# Reading a Nanobody Interface, Mutation by Mutation

Target, a DUF6894 domain-containing protein from the Rhizobium/Agrobacterium group: MPRYFFSLDFSEETIADPDGGEASDLNAARDDARAAIREIAAQYLKAGIQLTLISITICDSDNRELAKVTTGEALD

Binder, the starting nanobody: QVQLQESGGGLVQAGGSLRVSCAASGRPVHFAIMAWFRQAPGKEREFLAAMKTMGRTHYGDSVRGRFTISRDYAKNSVDLQLDGLRPEDTAVYYCAATRRSTTGLYPSEFDYWGQGTQVTVSS

Modelled complex:
């Protein structure tokens, strides 16, 4: 299965995805990003603070951007 | 400046449970990896569990099935649930973190460390 790398883009910083994860294709990787955004958003909601995650950027092993899943579209 | 602080250690009888918690203080900083290690007297620090990005977890063999790591990005915290405790689990438990990827989960690869919390398991 292809390997995708998911950078978490917070308003205050971006954190890298050191190992990446396998997904069957880019659409599956986008689904993984959507699920992660929803989990993080739930944590912020429970804490009663403003969600600072802007997007998850999906890259290949050469650090080329393949897709960007915004928080807005994941929570739509 | 980011500081890690552990809590939740203590004395418990064999078969019991504890939850150790780690919170980062200072500026809001998100780490690529947050992890738990432990060190018994006279031994090297032992890797227990790590939480990477996207919720990926990795557990050390000695704690398989007994310990559970969880991470909260909003609270900038990582917890380790310690179940089925045995006297050989007696150690100082350390929280560690890094902003970078590592090729292994060795103590030298982590940039930030807490002061540790003592867990003592009596028979």
């Amino acid at each position: 299965m292809p390997r995708y790398f998911f950078s978490l883009d917070f308003s205050e910083e971006t954190i890298a995805d050191p190992d990446g994860g396998e997904a069957s294709d880019l659409n599956a990787a986008r689904d993984d990003a959507r699920a992660a955004i929803r989990e993080i958003a739930a944590q912020y909601l429970k804490a009663g603070i403003q969600l600072t995650l802007i997007s998850i950027t999906i890259c290949d092993s050469d650090n080329r951007e393949l897709a960007k899943v915004t928080t807005g579209e994941a929570l739509d | 400046q980011v500081q890690l602080q552990e809590s939740g250690g203590g004395l418990v009888q064999a078969g019991g449970s504890l939850r150790v918690s780690c919170a980062a203080s200072g500026r809001p900083v998100h780490f690529a990896i947050m992890a738990w290690f432990r060190q018994a007297p006279g031994k090297e620090r032992e890797f227990l569990a790590a939480m990477k990005t996207m919720g990926r977890t990795h557990y050390g063999d000695s704690v398989r099935g007994r310990f559970t790591i969880s991470r909260d990005y909003a609270k900038n915290s990582v917890d380790l649930q310690l179940d089925g405790l045995r006297p050989e689990d007696t150690a100082v438990y350390y929280c560690a973190a890094t902003r970078r990827s590592t090729t292994g989960l060795y103590p030298s690869e982590f940039d930030y460390w807490g002061q540790g919390t003592q867990v003592t398991v009596s028979s």

Residues were numbered sequentially along each chain. Every structure and outcome below was computed: a structure prediction model's view of the interface, not a laboratory assay, decided how each variant was labelled. Each variant was built on the incumbent, the best design so far, and replaced it only if its predicted binding was better.

## The site

The target offered two kinds of surface. One was acidic, with Glu13, Asp17 and Asp19 near the loop containing Pro18 and Gly20. The other was largely hydrophobic, built from Phe6, Leu8, Phe10, Ile15, Ala36 and Ile40.

In the starting model, the binder's Lys52, Arg56 and Arg99 formed salt bridges with the target's Asp19, Asp17 and Glu13, respectively. Binder His30 packed against Phe10, Glu13 and Ile15, and Met54 against Phe6, Asp32 and Ala36. Framework residues 71 to 74 lay along the target helix around Gln43.

## Alanine 32 to valine, serine 101 to leucine

If both mutations were made, the model predicted, the binder would bind the target much worse. In the incumbent, Ala32 (CDR1) only grazed the target's Ala16, while Ser101 (CDR3) packed against Pro18. The variant had no reliable predicted placement, so no new contacts could explain the loss. Both new side chains were bulkier, which may have been hard to accommodate, but the pair could not be separated.

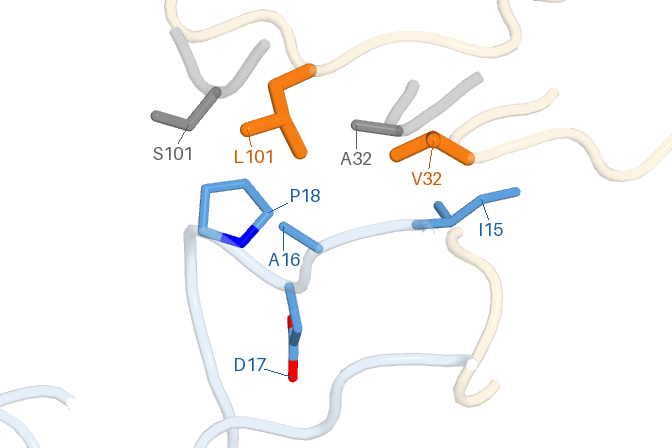
Alanine 32 to valine and serine 101 to leucine near target Ile15, Ala16, Asp17 and Pro18, with old side chains gray, new ones orange and target residues blue. Throughout, dashed lines are the polar contacts of just the one model drawn; a bond that most other predictions lack is treated as absent in the text.

## Valine 29 to threonine, threonine 53 to isoleucine

Introduced into the incumbent, this pair produced a predicted gain in binding. Val29 (CDR1) had barely met the target's Glu13; Thr29 hydrogen-bonded to it through both backbone and side chain. In CDR2, Thr53 gave up a hydrogen bond to Asp17, while Ile53 packed on Leu8, Ile15 and Asp17. A polar side chain beside Glu13 plausibly helped, though the shares of the two mutations remained unknown. This variant became the incumbent.

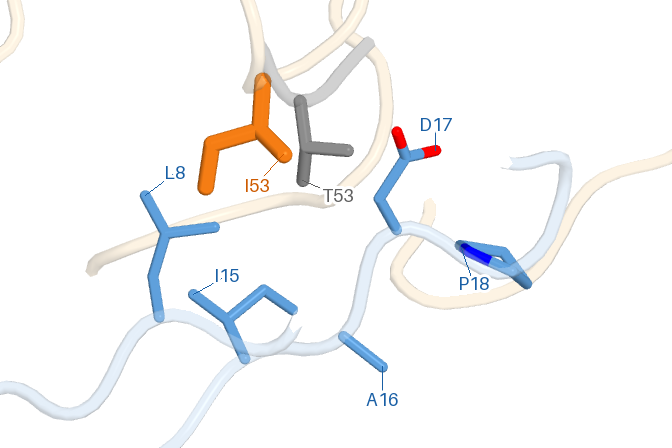
Threonine 53 to isoleucine, shown with target Leu8, Ile15, Ala16, Asp17 and Pro18.

## Threonine 29 to arginine, methionine 54 to tryptophan

With both mutations tried, binding to the target dropped, per the model. Arg29 gained a salt bridge with the target's Glu12 and kept the backbone hydrogen bond to Glu13, but the side-chain bond was gone. Trp54 (CDR2) still packed on Phe6 and Ala36, without Met54's contact to Asp17. The added charge pairing evidently did not make up for the pair's other effects. The incumbent stayed.

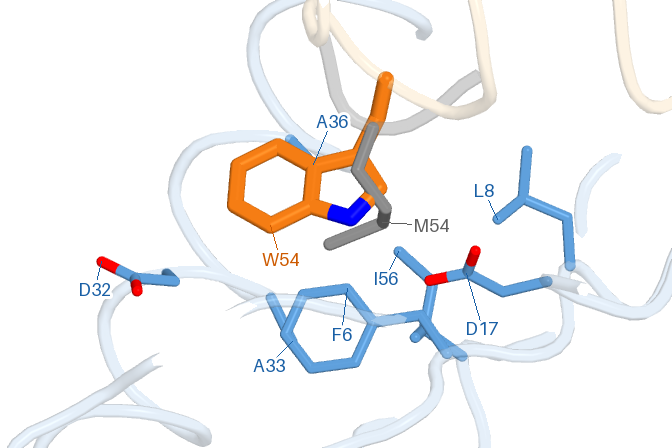
Methionine 54 to tryptophan, shown with target Phe6, Leu8, Asp17, Asp32, Ala33, Ala36 and Ile56.

## Isoleucine 53 to threonine, threonine 102 to alanine

This double mutant was classed as affinity-enhancing, a prediction that made it the new incumbent. Thr53, the starting residue, returned: it packed on the target's Leu8 and Asp17 and hydrogen-bonded to the backbone of Ala16, giving up Ile53's contact with Ile15. In CDR3, Thr102 had barely met Asp19, whereas Ala102 formed a backbone hydrogen bond to it. Those polar contacts may have outweighed the lost packing, but neither mutation was isolated.

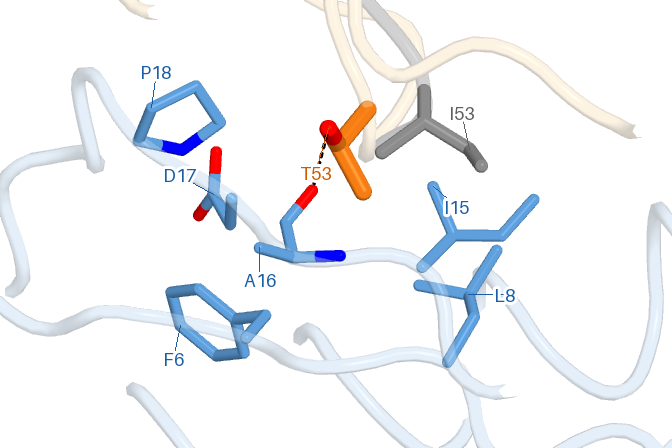
Isoleucine 53 to threonine, shown with target Phe6, Leu8, Ile15, Ala16, Asp17 and Pro18.

## Phenylalanine 31 to histidine, methionine 54 to lysine

If these two mutations were made, binding would become much worse, according to the prediction. Phe31 (CDR1) had lightly touched the target's Ile15, and Met54 had packed on Phe6, Asp32 and Ala36. The variant lacked a trustworthy predicted pose, so its contacts could not be read. Placing a charged lysine near Phe6 and Ala36 was a plausible cost, but the histidine could also have contributed. The incumbent was kept.

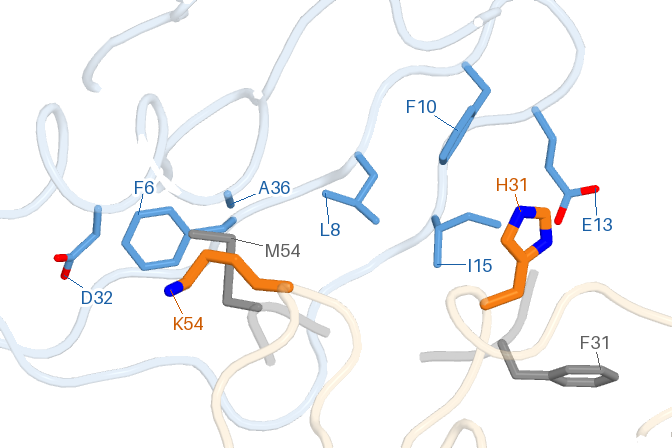
Methionine 54 to lysine and phenylalanine 31 to histidine, shown with target Phe6, Leu8, Phe10, Glu13, Ile15, Asp32 and Ala36.

## Arginine 100 to lysine

Introduced into the incumbent, this single mutation produced no appreciable net change in predicted binding. Both Arg100 and Lys100 (CDR3) made only slight contact with the target's Pro18. Positive charge was preserved at a position with little contact to lose, which fits the neutral result. The incumbent remained in place.

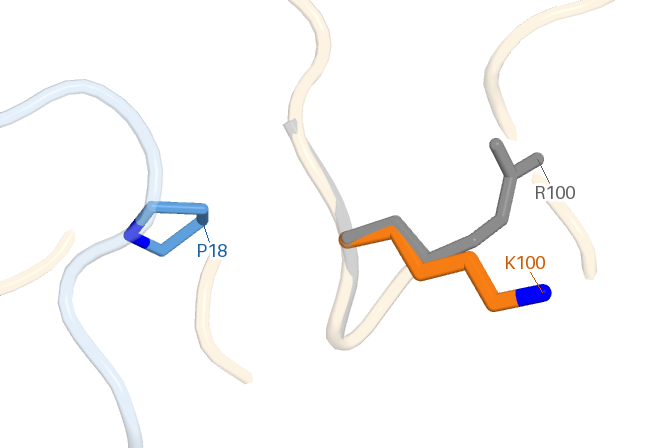
Arginine 100 to lysine, shown with target Pro18.

## Histidine 30 to alanine, alanine 32 to lysine

When this pair was tried, binding dropped, per the model. His30 had packed on the target's Phe10, Glu13 and Ile15; Ala30 kept only the backbone hydrogen bond to Glu13. Lys32 retained contact with Pro18 and added Ala16. Elsewhere, Arg99 lost its salt bridge with Glu13 and its hydrogen bond to the backbone of Thr14. Alanine's small side chain could not replace histidine's packing, a likely part of the loss. The incumbent stood.

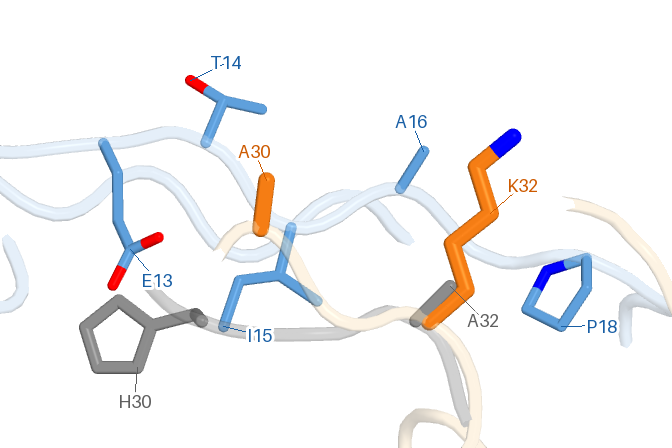
Histidine 30 to alanine and alanine 32 to lysine, with the old binder laid onto the new pose and target Glu13, Thr14, Ile15, Ala16 and Pro18 drawn.

## Threonine 29 to valine, threonine 53 to isoleucine

This double mutant was classed as affinity-reducing in the prediction. Residue 29 made only slight contact with the target's Glu13 both before and after. Ile53 packed on Leu8 and Ile15 but lost Thr53's contact with Asp17 and its hydrogen bond to the backbone of Ala16. Losing that polar contact may have mattered, although the valine came with it. The incumbent was unchanged.

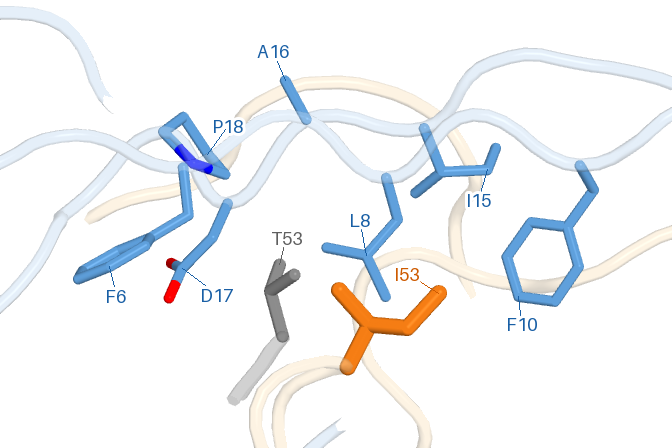
Threonine 53 to isoleucine, shown with target Phe6, Leu8, Phe10, Ile15, Ala16, Asp17 and Pro18.

## Glycine 55 to aspartate

If glycine 55 became aspartate, the binder was predicted to bind the target better. Gly55 (CDR2) had no steady target contact, and Asp55 only brushed Glu39. Two acidic side chains would not be expected to attract, so that contact did not explain the gain. Thr29 also recovered a side-chain hydrogen bond to Glu13, but its link to the mutation was unclear. As a single mutation, this one did earn the credit, and the variant became the incumbent.

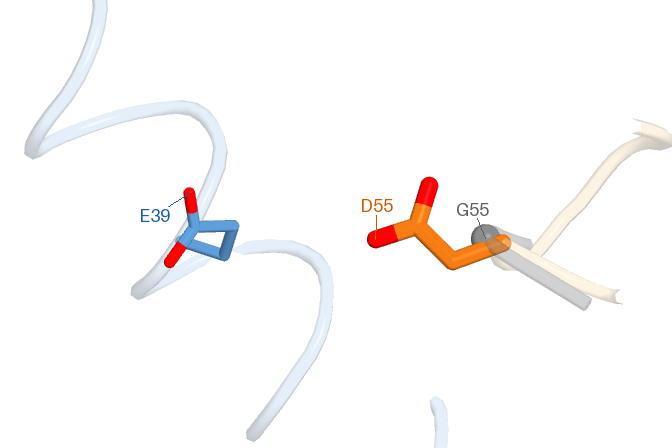
Glycine 55 to aspartate, shown with target Glu39.

## Isoleucine 33 to threonine

Introduced into the incumbent, this mutation produced roughly no net change in predicted binding. Ile33 (CDR1) had lightly touched the target's Pro18 and Asp19; Thr33 touched only Asp19. His30 and Thr53 each lost a hydrogen bond, and Lys52 lost packing on Asp19, so the contacts did not explain why the prediction held level. The incumbent was retained.

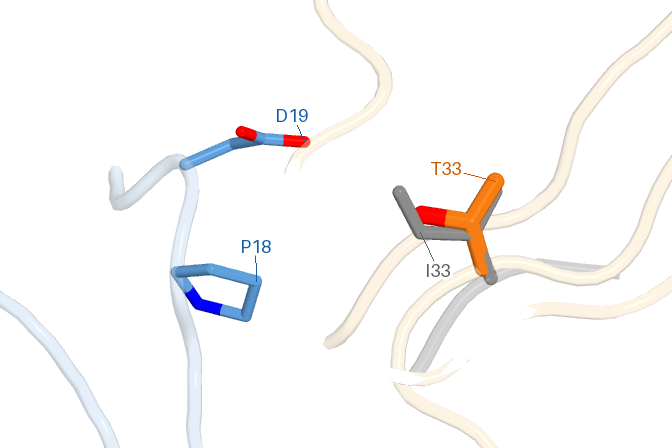
Isoleucine 33 to threonine, shown with target Pro18 and Asp19.

## Phenylalanine 31 to aspartate, serine 101 to lysine

With this pair tried, binding dropped sharply, per the model. Asp31 packed on the target's Phe10 and hydrogen-bonded to Tyr44. Lys101 packed on Ala16, replacing Ser101's hydrogen bond to Asp19. The whole pose shifted, and Thr29 and His30 lost hydrogen bonds to Glu13. The new contacts apparently did not compensate for the disrupted ones. The incumbent stayed, with the two mutations' effects unresolved.

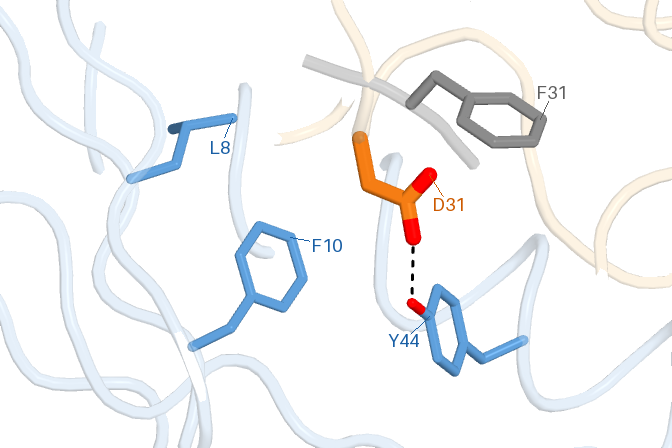
Phenylalanine 31 to aspartate, with the old binder laid onto the new pose and target Leu8, Phe10 and Tyr44 drawn.

## Proline 28 to lysine, threonine 57 to glutamate

This double mutant was classed as affinity-neutral, with predicted binding about the same. Lys28 (CDR1) packed on the target's Glu13, where Pro28 had made only slight contact. Residue 57 (CDR2) had no steady target contact in either form. Opposite charges suited the Lys28 contact, but Thr29 lost its side-chain hydrogen bond to Glu13, and Arg99 its bond to the backbone of Thr14. These changes may have offset one another. The incumbent remained.

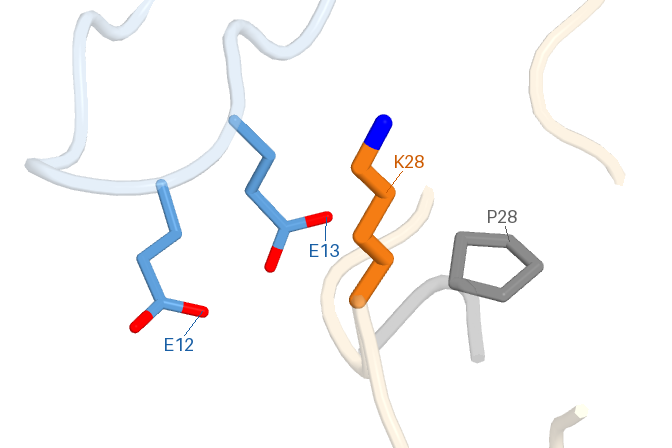
Proline 28 to lysine, shown with target Glu12 and Glu13.

## Threonine 29 to isoleucine, arginine 56 to phenylalanine

If both mutations were made, the binder would bind much worse, the model predicted. Ile29 only grazed the target's Glu13, losing both of Thr29's hydrogen bonds. Arg56 (CDR2) had formed a salt bridge with Asp17, hydrogen-bonded to the backbone of Gly20 and packed on Gly20 and Gly21; Phe56 kept only the Gly21 packing. An uncharged ring could not replace the salt bridge, a probable contributor. The incumbent held.

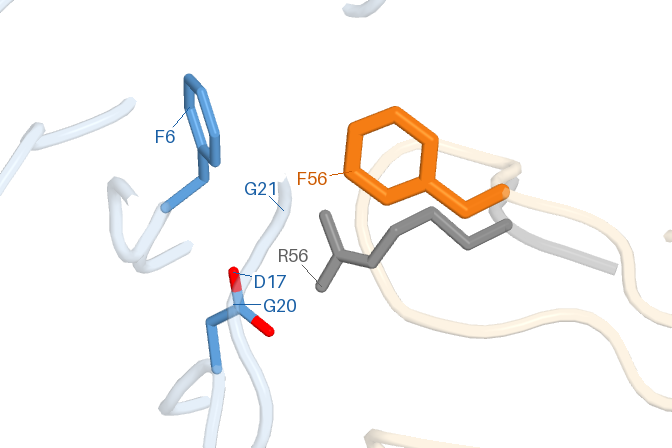
Arginine 56 to phenylalanine, shown with target Phe6, Asp17, Gly20 and Gly21.

## Arginine 56 to threonine

Introduced alone into the incumbent, this mutation produced a large predicted loss in binding. Thr56 had no steady target contact, so Arg56's interactions with Asp17, Gly20 and Gly21 all disappeared. Ser101 also lost its hydrogen bond to Asp19. Threonine is short and uncharged, so losing the salt bridge was a likely cause. The incumbent was kept.

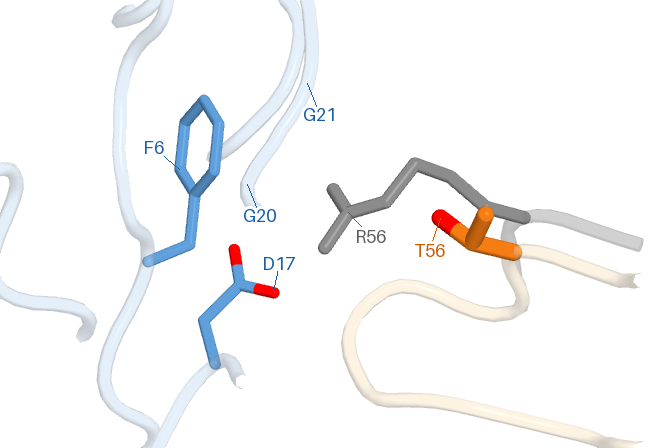
Arginine 56 to threonine, shown with target Phe6, Asp17, Gly20 and Gly21.

## Histidine 30 to valine, methionine 54 to tyrosine

When these mutations were tried together, binding fell steeply, per the model. Val30 still packed on the target's Glu13 and Ile15 but lost contact with Phe10 and both hydrogen bonds to Glu13. Tyr54 packed on Ala36 and Glu39, giving up Phe6 and Asp32. Valine's nonpolar side chain could not replace histidine's hydrogen bond, though the tyrosine may have been equally costly. The incumbent stayed.

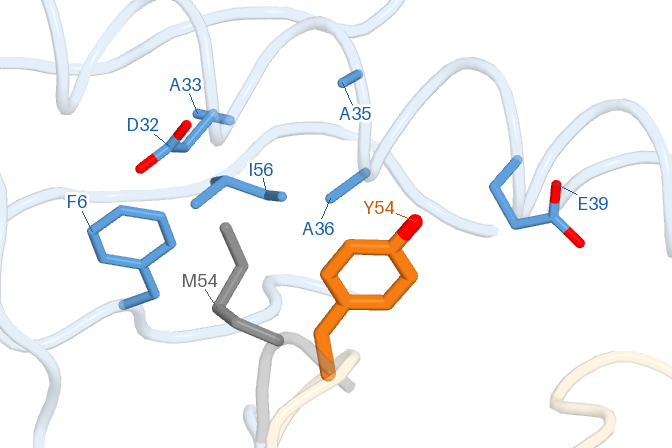
Methionine 54 to tyrosine, shown with target Phe6, Asp32, Ala33, Ala35, Ala36, Glu39 and Ile56.

## Arginine 56 to valine

This single mutant was classed as strongly affinity-reducing, again a prediction. Val56 had no steady target contact, and the pose shifted. Besides Arg56's own contacts, Thr29's side-chain hydrogen bond to Glu13 and Ser101's bond to Asp19 were lost. An uncharged side chain could not restore the salt bridge with Asp17, consistent with the loss. The incumbent survived.

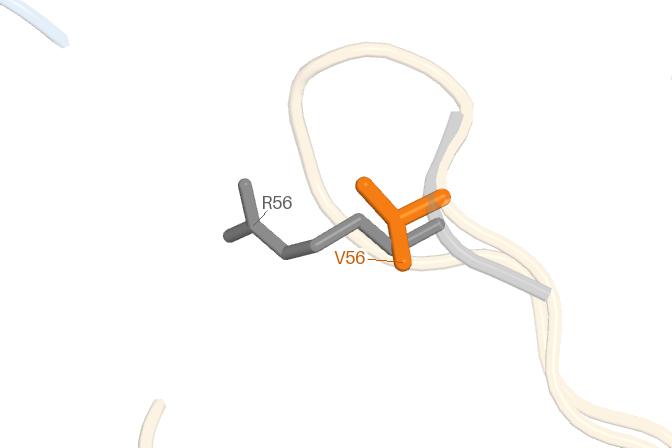
Arginine 56 to valine, with the old binder laid onto the new pose and no target residue close enough to be drawn.

## Threonine 29 to arginine, arginine 56 to threonine

If this pair was introduced, the binder was predicted to bind worse. Arg29 kept its backbone hydrogen bond to the target's Glu13 but lost the side-chain one, and Thr56 again had no steady contact. Moving an arginine to position 29 did not restore the salt bridge with Asp17. The loss was nevertheless less severe than with threonine 56 alone, a difference the contacts did not explain. The incumbent was not replaced.

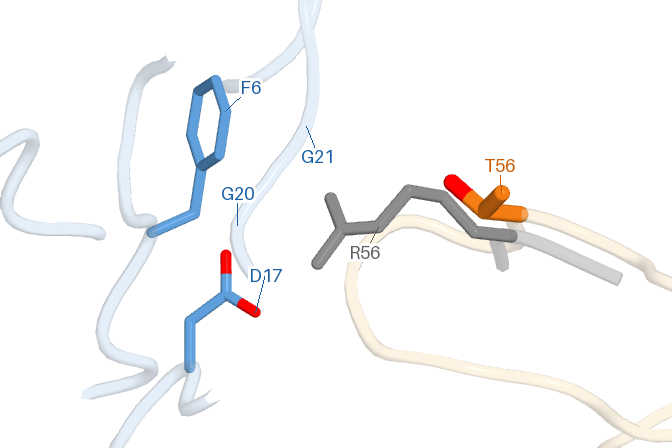
Arginine 56 to threonine, shown with target Phe6, Asp17, Gly20 and Gly21.

## The final design

The best design was the glycine 55 to aspartate variant. It carried Thr29, Asp55 and Ala102 as changes from the start, with Thr53 restored, and its predicted binding was far better than the starting design's.

Final binder: QVQLQESGGGLVQAGGSLRVSCAASGRPTHFAIMAWFRQAPGKEREFLAAMKTMDRTHYGDSVRGRFTISRDYAKNSVDLQLDGLRPEDTAVYYCAATRRSATGLYPSEFDYWGQGTQVTVSS

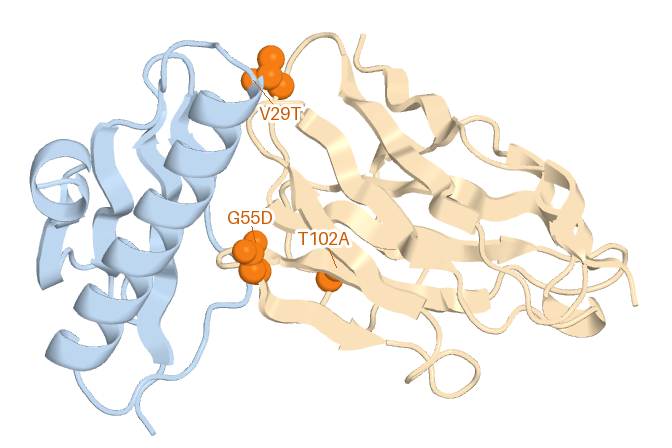
The whole final complex, with the target pale blue, the binder pale orange and the side chains that differ from the start shown as orange spheres.

## What this target wants from a binder

The predictions most clearly favored a long, positively charged arginine at position 56, facing Asp17 and the glycine loop. Threonine and valine each brought large predicted losses there on their own, and phenylalanine did so in a pair. Lys52 and Arg99 also paired with acidic target residues, but neither was mutated.

At position 29, threonine was favored beside Glu13. Valine, isoleucine and arginine appeared only in losing pairs when they replaced it, so their individual costs remained uncertain. His30 offered both packing and hydrogen bonding; alanine and valine fared poorly, again in pairs.

Position 54 favored methionine's flexible, nonpolar side chain against Phe6 and Ala36. Tryptophan, lysine and tyrosine all came in losing pairs, so avoiding them was sensible but not proven. Position 53 was less settled: isoleucine and threonine each featured in a gain, though the final design kept threonine.

Aspartate at 55 helped on its own, for reasons the contacts left open. Ala102 came with a gain, but its share was unknown. Changes at 31, 32 and 101 occurred only in losing pairs, which favored caution there. Lysine at 100 and threonine at 33 were tolerated, as were the paired changes at 28 and 57. The predictions therefore favored keeping the charged and hydrophobic anchors and exploring the lightly touched positions first.